Researcher: The target is a RelE/StbE-family mRNA interferase toxin from a Patescibacteria bacterium, possibly one domain of it. Toxins of this family stop translation by cutting mRNA.
Target sequence: MSYKLYLTRRVHKDLRSIPKDTKKHINKAISNLHGNPLPHNSKKIQNIDDYYRIRIRNYRIIYHFKKQIVTITIVKIQHRKDVYKNFP
The binder is an antibody Fv, its VH and VL numbered sequentially along each chain.
Starting design: VH: DVQLVESGGGLVQPGGSRKLSCAASGFTFSKYDMHWVRQAPEKGLEWVAYISYDGDDKYYADTVKGRFTISRDNPKNTLFLQMTSLRSEDTAMYYCAREEFLDDPDYDFLDVWGAGTTVTVSS VL: DIQLTQSPASLAVSLGQRVTISCRASESVRPLHVNYLQWYQQKPGQPPKLLIYAASNLASGVPARFSGSGSGTDFSLNIHPVEEDDIAMYFCQQTLKYPLTFGGGTKLEIK

The predicted pose of the binder on its target:
Amino acid sequence: MSYKLYLTRRVHKDLRSIPKDTKKHINKAISNLHGNPLPHNSKKIQNIDDYYRIRIRNYRIIYHFKKQIVTITIVKIQHRKDVYKNFP
Amino acid sequence: DVQLVESGGGLVQPGGSRKLSCAASGFTFSKYDMHWVRQAPEKGLEWVAYISYDGDDKYYADTVKGRFTISRDNPKNTLFLQMTSLRSEDTAMYYCAREEFLDDPDYDFLDVWGAGTTVTVSS
Amino acid sequence: DIQLTQSPASLAVSLGQRVTISCRASESVRPLHVNYLQWYQQKPGQPPKLLIYAASNLASGVPARFSGSGSGTDFSLNIHPVEEDDIAMYFCQQTLKYPLTFGGGTKLEIK
């Protein structure tokens, strides 16, 4: 079954502050939910029904998915607090 | 003395065009997302359009999509609404409004409104 | 689109009484822990003024006799005690999804 994707107003704002390279990876992961709503790197969020997260680099993509609902809603993209990318 | 002042309203014939302006003062305009909201006499408030602080993101109500264009000139502290193909149902008071968010991006509300400018579309 | 249904459409109460205005959303406006629901007051001849943000937070300068409650799809604005200065239209608004939408409004009058 193929699902529709919706990004909330919050998510459009979250994406503005994300570096372009990381944003490409995040957009790809979101797009892949269209055909696979529960990929291997998705985890159910405890204590909140029908919410899941995917980690891409230093960001978490939080979304709502319920099998009976044709739309997957991306609700938040969060950076891990106090984490920097460090390379040699 | 945060203030928003709309101008450019008036009487226009159906199919006509009009450009509204919103002059901002008392705050750093280029840091704030902005909206247009309208109110017809027999209707409540209707959101019309949104523009991000830098002008890169724009969204429109379905009732105006393709006919209205929101824009901003940050050096001049001015928000615009270009209206084309005007219809009688576009007759309303048009407000510009500033979107504020606190130190938590989960909060987004319209904290400063102008007094509005009236657009009347009649033949 | 998220539709907001306000009730009642109008009411008249005596000074000092309690008013409860309802706003019902066609789908939840609380995706995690925050309700994307505001309340605005509009006095005759004036633009709207923010009263409540995120369902229950009182905006700066708003009297404590205003309060907001509810979560998800069902929200209320309470005014107690009602004062003459409260004669106005009241609107709820959601900001979770585009298009942004307002409730149809509630007109408050004093008997």
What does the site look like?

Modeller: I prefix binder residues H: or L: and leave target residues bare. One side of the site is strongly basic: R9, R10, K13 and R16 lie on helices with H12, and K76 is on a strand. The other side is greasier, with I48, Y51, I62, V75, F87 and P88. In the starting design, heavy-chain acids face the basic side: H:D33, H:E99, H:D106 and H:D108 all form salt bridges there. The light chain supplies most of the packing, through L:P31, L:L32, L:Y98 and L:L100. None of this has been tested at the bench; structures and outcomes alike are computed.

Researcher: I'm planning to introduce H:D33T/H:E99Q/L:R30H. H:D33, in CDR-H1, bridges K13 and R16; H:E99, in CDR-H3, bridges R9 and K13; L:R30, in CDR-L1, only brushes Y51. What happens to predicted binding?

Modeller: Predicted binding decreases, by a large margin, so the starting design remains the incumbent. The model finds no dependable placement for the variant, so there are no new contacts to read. Two negative charges facing a basic surface are gone, which probably hurts, but the three mutations can't be separated.

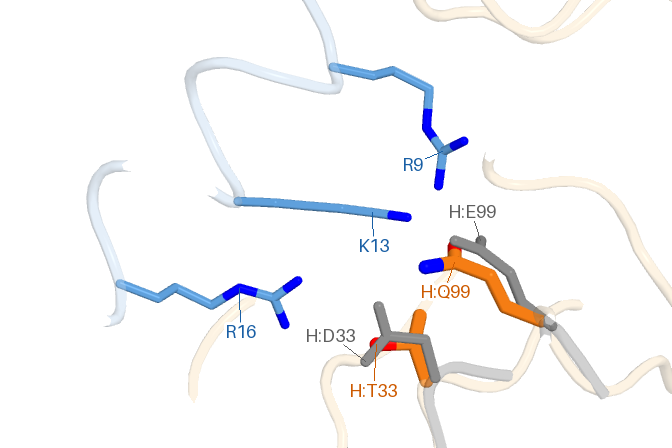
H:D33T and H:E99Q beside target residues R9, K13 and R16, with the old side chains gray, the new ones orange and the target's blue. Dashes in these pictures mark polar contacts in a single prediction; the discussion ignores those that don't recur across predictions.

Researcher: What's the predicted binding verdict on L:K97L? That lysine sits in CDR-L3 and packs against Y6.

Modeller: Favorable: much stronger binding is predicted, and L:L97 joins the incumbent. The leucine packs on T8 instead. H:D106 loses its bridge to K76 and L:H33 its packing on I48, so the gain isn't a matter of more contacts. A likely reason is charge: a lysine is a poor fit beside so basic a surface, and leucine is neutral and greasy.

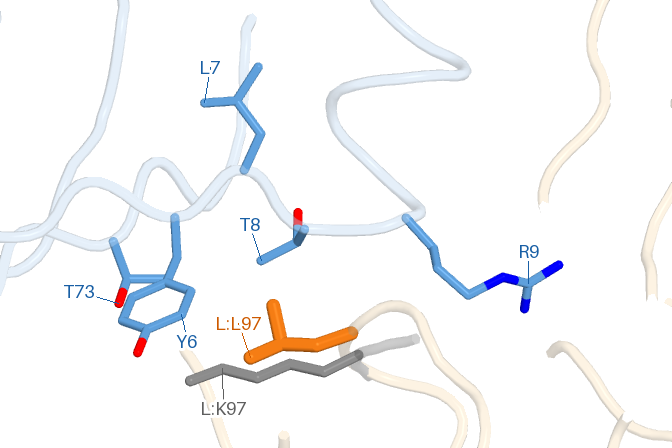
L:K97L in CDR-L3, with target residues Y6, T8 and R9 among those drawn.

Researcher: Does H:Y50K/H:S52G/L:L97K make this a better binder in the model? H:Y50 and H:S52, both in CDR-H2, lightly touch R9 and K13, and R16, respectively. L:L97 packs on T8.

Modeller: No, a much worse one is predicted, and the incumbent stays. The predicted complex doesn't hold together well enough to show new contacts. Two of the mutations bring lysines to a basic site, so repulsion is a reasonable suspicion. One of them simply reverses the previous step, and the share of each is unknown.

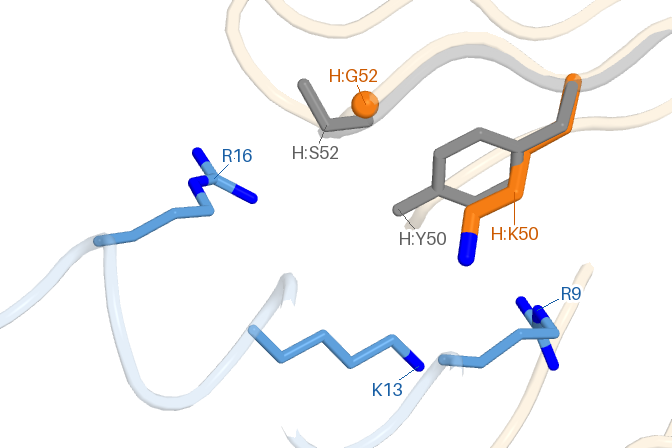
H:Y50K and H:S52G in CDR-H2, with target residues R9, K13 and R16.

Researcher: I'm planning to introduce H:E99D/H:P105D/L:H33M. H:E99 bridges R9 and K13, H:P105 packs on R10 from the same CDR-H3, and L:H33 in CDR-L1 packs on P88. What happens to predicted binding?

Modeller: Predicted binding decreases sharply, and the incumbent stays. Again the binder isn't placed reliably. H:E99D keeps the negative charge on a shorter side chain, and H:P105D adds another acid near R10, so charge alone doesn't account for the result. Nothing here says which mutation is to blame.

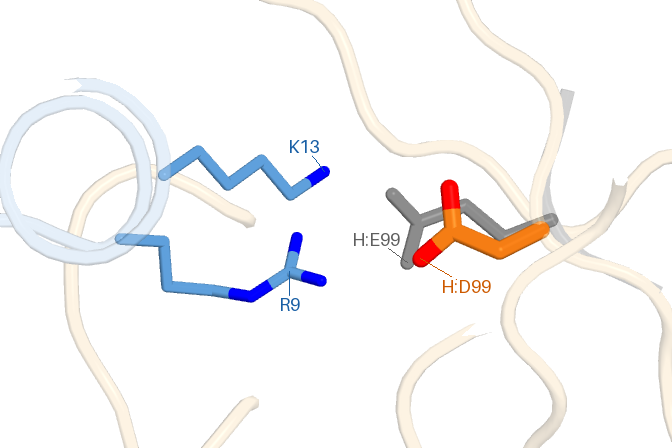
H:E99D in CDR-H3, with target residues R9 and K13.

Researcher: What's the predicted binding verdict on H:S52T/L:L32I/L:L96I? H:S52 grazes R16. L:L32, in CDR-L1, packs on Y51, V75 and F87 and has a backbone H-bond to Y51. L:L96, in CDR-L3, packs on T8 and shares a backbone-backbone H-bond with R9.

Modeller: Favorable: stronger binding is predicted, and all three mutations enter the incumbent. H:T52 now packs on R16 and H-bonds to it, while H:Y50 packs on R9. L:I32 shifts to V75, K76 and P88 and gives up its H-bond to Y51; L:I96 keeps its contacts. H:D33 loses its bridge to K13. The threonine's new contacts are the clearest improvement, but the credit stays shared.

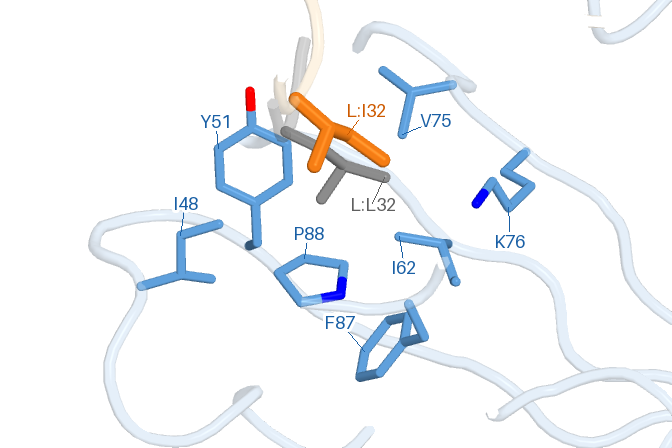
L:L32I in CDR-L1, with target residues Y51, V75, K76, F87 and P88 among those drawn.

Researcher: Does L:I32L/L:Y36F/L:Y98H make this a better binder in the model? L:I32 has the contacts you just gave, L:Y36 in CDR-L1 barely reaches R10, and L:Y98 in CDR-L3 packs on R9 and H12 and H-bonds to R9.

Modeller: No, a much worse one is predicted; the incumbent stays. The binder settles in a shifted pose. L:L32 returns to Y51, V75 and F87, L:F36 has no steady contact, and L:H98 keeps R9 but loses H12. H:T52 lets go of R16 and H:Y50 of R9. Those losses fit the drop, though they don't identify the mutation behind it.

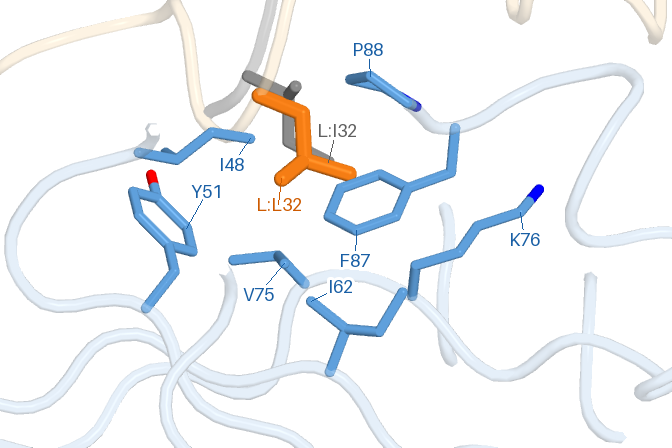
L:I32L in CDR-L1, with target residues Y51, V75, K76, F87 and P88 among those drawn.

Researcher: Then take one of those alone. I'm planning to introduce L:I32L, replacing the isoleucine that packs on V75, K76 and P88. What happens to predicted binding?

Modeller: Predicted binding stays put, so the incumbent does too. L:L32 packs on Y51, I62, V75 and K76 and regains a backbone H-bond to Y51. The two side chains are similar in size and greasiness, which probably explains the tie. It also suggests that the previous loss came from L:Y36F, L:Y98H or the combination.

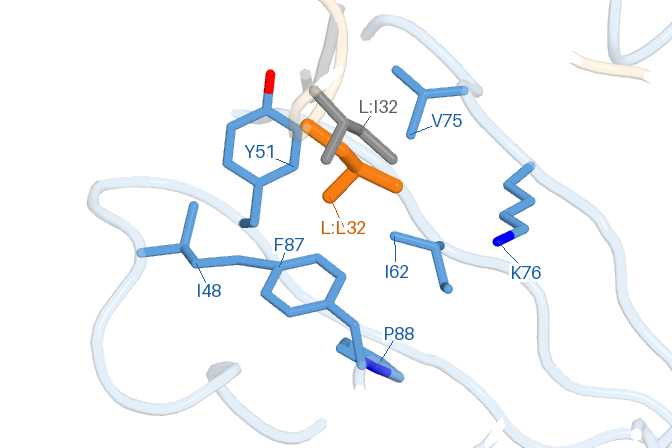
L:I32L as a single mutation, with target residues Y51, I62, V75 and K76 among those drawn.

Researcher: What's the predicted binding verdict on L:Y98D? The tyrosine packs on R9 and H12 and H-bonds to R9.

Modeller: Unfavorable: much weaker binding is predicted, and the incumbent stays. L:D98 does gain a salt bridge with R9, and H:D33 and H:D108 pick up bridges to R16 and K13. But the packing on H12 is gone, and H:T52, H:D54 and H:D57 lose their polar contacts with R16. The small acid probably can't replace the tyrosine's broad aromatic surface, though the contacts don't fully explain so large a drop.

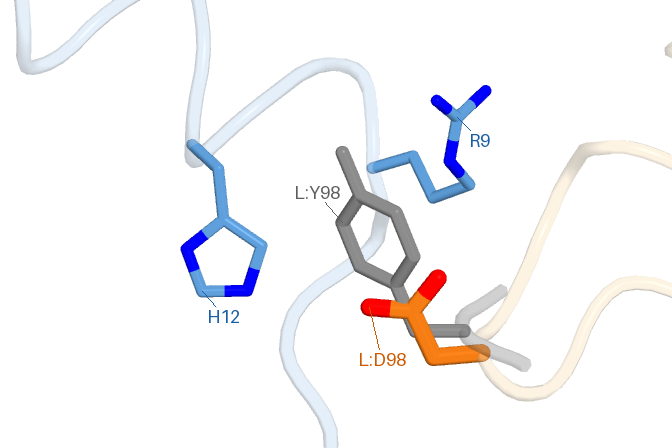
L:Y98D in CDR-L3, with target residues R9 and H12.

Researcher: Does L:P31A/L:I96L/L:Y98N make this a better binder in the model? L:P31, in CDR-L1, packs on V75 and has a backbone H-bond to Y51. L:I96 holds T8 and the backbone of R9, and L:Y98 is as before.

Modeller: No, it's predicted to be no different, and the incumbent stays. L:A31 still packs on V75, L:L96 keeps its contacts, and L:N98 retains only packing on R9. L:I32 gains a backbone H-bond to Y51, while the heavy chain again trades contacts around R16. Gains and costs may be cancelling, but this step can't show where.

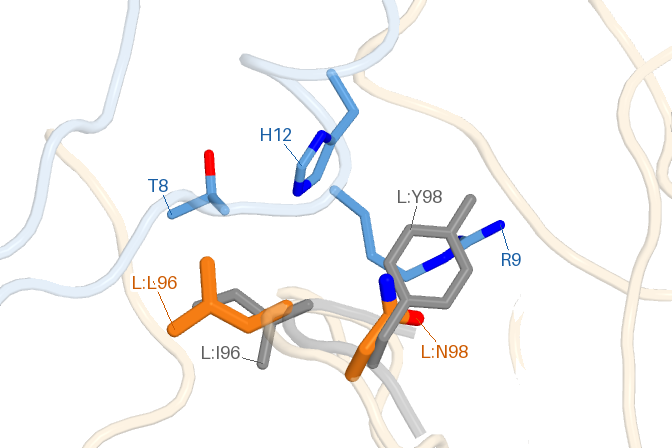
L:I96L and L:Y98N in CDR-L3, with target residues T8, R9 and H12.

Researcher: I'm planning to introduce H:D106W. The aspartate, in CDR-H3, forms a salt bridge with R10. What happens to predicted binding?

Modeller: Predicted binding decreases by a large margin, and the incumbent stays. No trustworthy pose comes out, so the tryptophan's contacts are unknown. This mutation stands alone, so the loss is its own: a bulky, uncharged ring replaces a small acid that paired with an arginine.

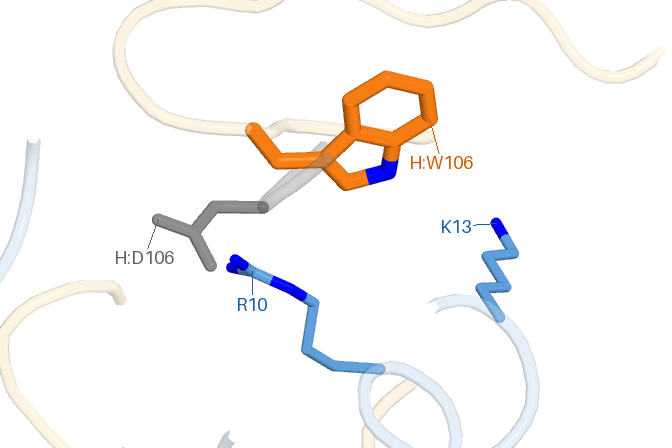
H:D106W in CDR-H3, with target residues R10 and K13.

Researcher: What's the predicted binding verdict on L:P31A by itself? The proline has its packing on V75 and its backbone H-bond to Y51.

Modeller: Favorable: stronger binding is predicted, and L:A31 joins the incumbent. The alanine keeps V75 but gives up the H-bond. Its neighbor L:I32 makes a backbone H-bond to Y51 instead, and adds packing on Y51 and F87. The benefit probably comes through that neighbor, with the smaller residue letting it settle differently.

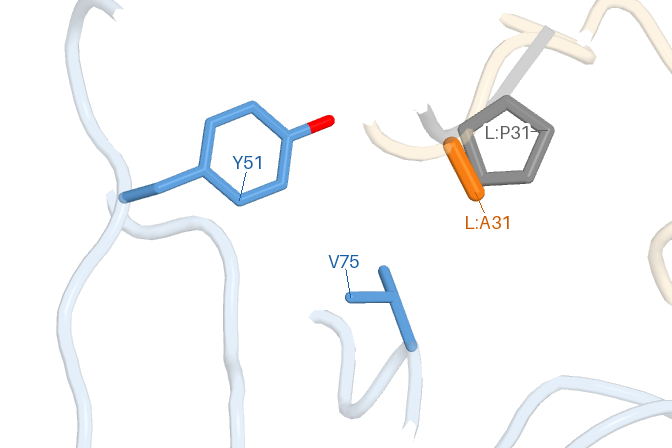
L:P31A in CDR-L1, with target residues Y51 and V75.

Researcher: Does H:Y107D/L:I32L/L:I96L make this a better binder in the model? H:Y107, in CDR-H3, has no steady contact. L:I32 now packs on I48, Y51, V75 and F87 with its H-bond to Y51, and L:I96 holds T8 and R9.

Modeller: No, a worse one is predicted, and the incumbent stays. H:D107 barely reaches K13, although H:D108 gains a bridge to it. L:L32 keeps everything except F87, and L:L96 matches the isoleucine's contacts. Such small changes don't really explain the loss, and no single mutation can be blamed.

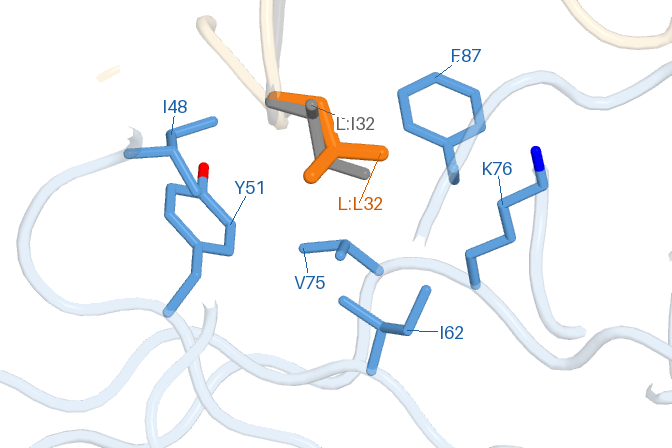
L:I32L on the background carrying L:A31, with target residues I48, Y51, V75 and F87 among those drawn.

Researcher: I'm planning to introduce H:D54V/H:D106E/L:Y36W. H:D54, in CDR-H2, bridges R16; H:D106 bridges R10; L:Y36 barely touches R10. What happens to predicted binding?

Modeller: Predicted binding decreases, and the incumbent stays. H:V54 makes no steady contact, since valine has no charge to offer R16. H:E106 packs on R10 and bridges both R10 and K76, but H:P105 loses its packing on R10. L:W36 still only brushes R10. The lost bridge at H:54 is a plausible cause, not an isolated one.

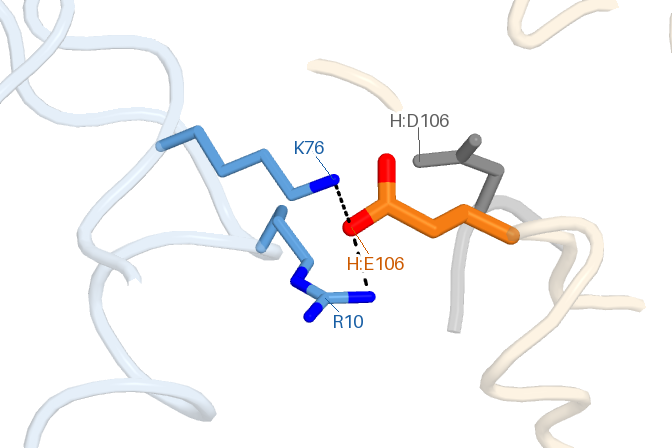
H:D106E in CDR-H3, with target residues R10 and K76.

Researcher: What's the predicted binding verdict on H:D33E/L:R30W/L:T95D? H:D33 now barely touches K13, L:R30 grazes Y51, and L:T95 in CDR-L3 grazes R9.

Modeller: Unfavorable: much weaker binding is predicted, and the incumbent stays. L:W30 packs on Y51 and L:D95 bridges R9, while H:E33 does no more than the aspartate did. Elsewhere, H:D57 loses packing on R16, H:P105 on R10 and L:I32 on Y51. The new contacts seem to come at the expense of established ones, but the cause stays shared.

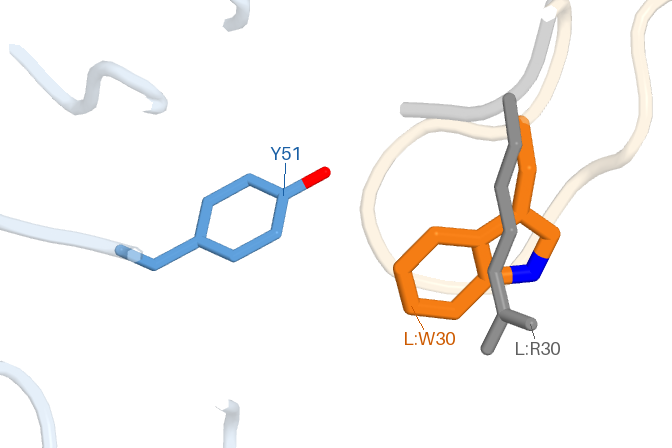
L:R30W in CDR-L1, with target residue Y51.

Researcher: Does L:L100D make this a better binder in the model? The leucine, in CDR-L3, packs on R9.

Modeller: No, a much worse one is predicted, and the incumbent stays. L:D100 still packs on R9 and adds a salt bridge, yet L:Y98 loses its H-bond to that same arginine. H:D57 loses packing on R16, and L:I32 on F87. A charged side chain in place of a greasy one probably disturbs more than its new bridge repays.

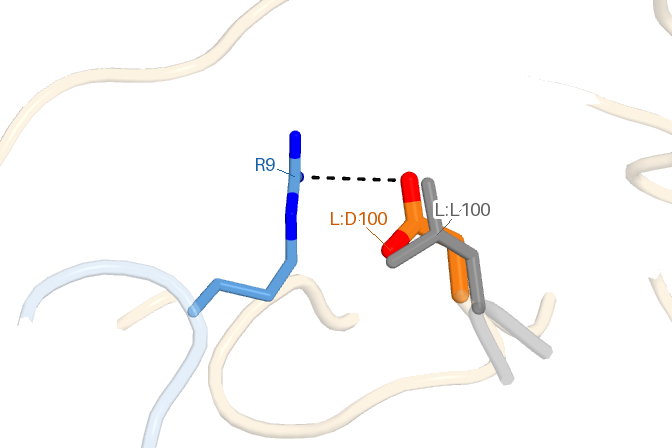
L:L100D in CDR-L3, with target residue R9.

Researcher: I'm planning to introduce H:D56N/H:P105S/L:L100Y. H:D56, in CDR-H2, lightly touches R16; H:P105 packs on R10 and L:L100 on R9. What happens to predicted binding?

Modeller: Predicted binding decreases greatly, and the incumbent stays. The variant has no settled pose to interpret. The step removes a negative charge near R16 and alters two packing residues, any of which could matter.

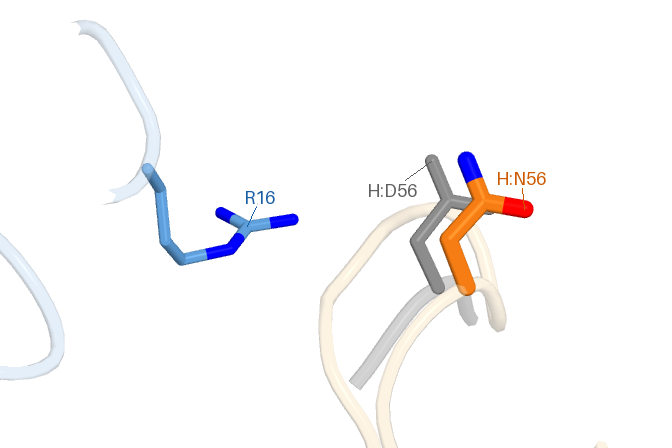
H:D56N in CDR-H2, with target residue R16.

Researcher: What's the predicted binding verdict on H:Y53W/H:D54W/L:Y98E? H:Y53, in CDR-H2, grazes R16, H:D54 bridges it, and L:Y98 holds R9 and H12.

Modeller: Unfavorable: weaker binding is predicted, and the incumbent stays. H:W53 packs on P88 and H:W54 on R16, while L:E98 packs on R9 and H-bonds to H12. But the bridges from H:D54 and H:D57 to R16 are both gone. Losing that charge pairing may outweigh the added aromatic packing, though the mutations aren't separated.

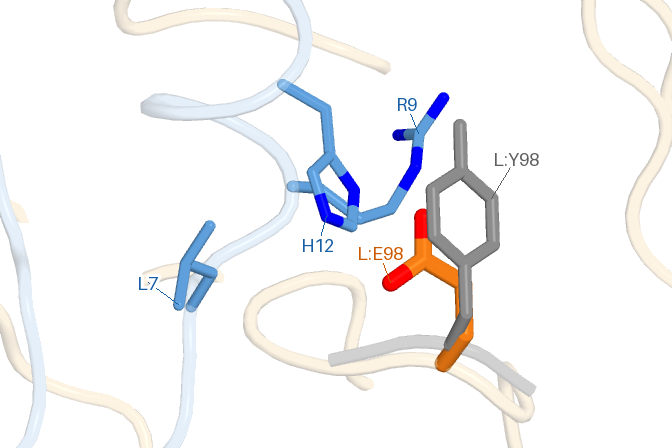
L:Y98E in CDR-L3, with target residues R9 and H12 among those drawn.

Researcher: So which design is the overall best?

Modeller: The one carrying H:S52T/L:P31A/L:L32I/L:L96I/L:K97L, predicted to bind far better than the start.
Final design: VH: DVQLVESGGGLVQPGGSRKLSCAASGFTFSKYDMHWVRQAPEKGLEWVAYITYDGDDKYYADTVKGRFTISRDNPKNTLFLQMTSLRSEDTAMYYCAREEFLDDPDYDFLDVWGAGTTVTVSS VL: DIQLTQSPASLAVSLGQRVTISCRASESVRAIHVNYLQWYQQKPGQPPKLLIYAASNLASGVPARFSGSGSGTDFSLNIHPVEEDDIAMYFCQQTILYPLTFGGGTKLEIK

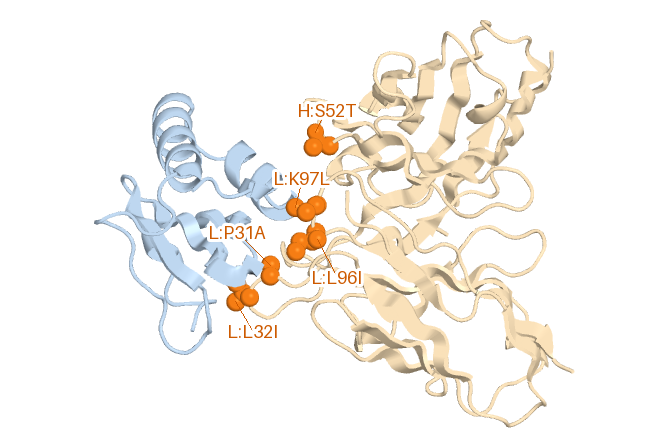
The whole final complex, target pale blue and binder pale orange, with the side chains that differ from the start as orange spheres.

Researcher: What does this target want from a binder?

Modeller: The predictions favor acids on the heavy chain facing the basic helices. H:D106 against R10 has the firmest support, because tryptophan there fails on its own. H:E99 against R9 and K13, and H:D54 and H:D57 against R16, fit the same picture, but H:E99 and H:D54 changed only in company and H:D57 never did. H:T52 adds contacts to R16, also without an isolated test.

On the light chain, the predictions favor neutral, mostly greasy residues. L:L97 clearly beats lysine, and L:A31 beats proline. Position L:32 wants a branched greasy side chain against Y51 and V75, with isoleucine and leucine level when compared alone. L:L100 should stay greasy, and L:Y98 is best kept for R9 and H12, although asparagine broke even in a mixed step.

What to avoid is lysine at L:97 and, more surprisingly, aspartate at L:98 or L:100. Each aspartate gains a salt bridge with R9, and each is predicted to bind much worse. A new charge pair is worth little here if it disrupts the packing and the contacts around it.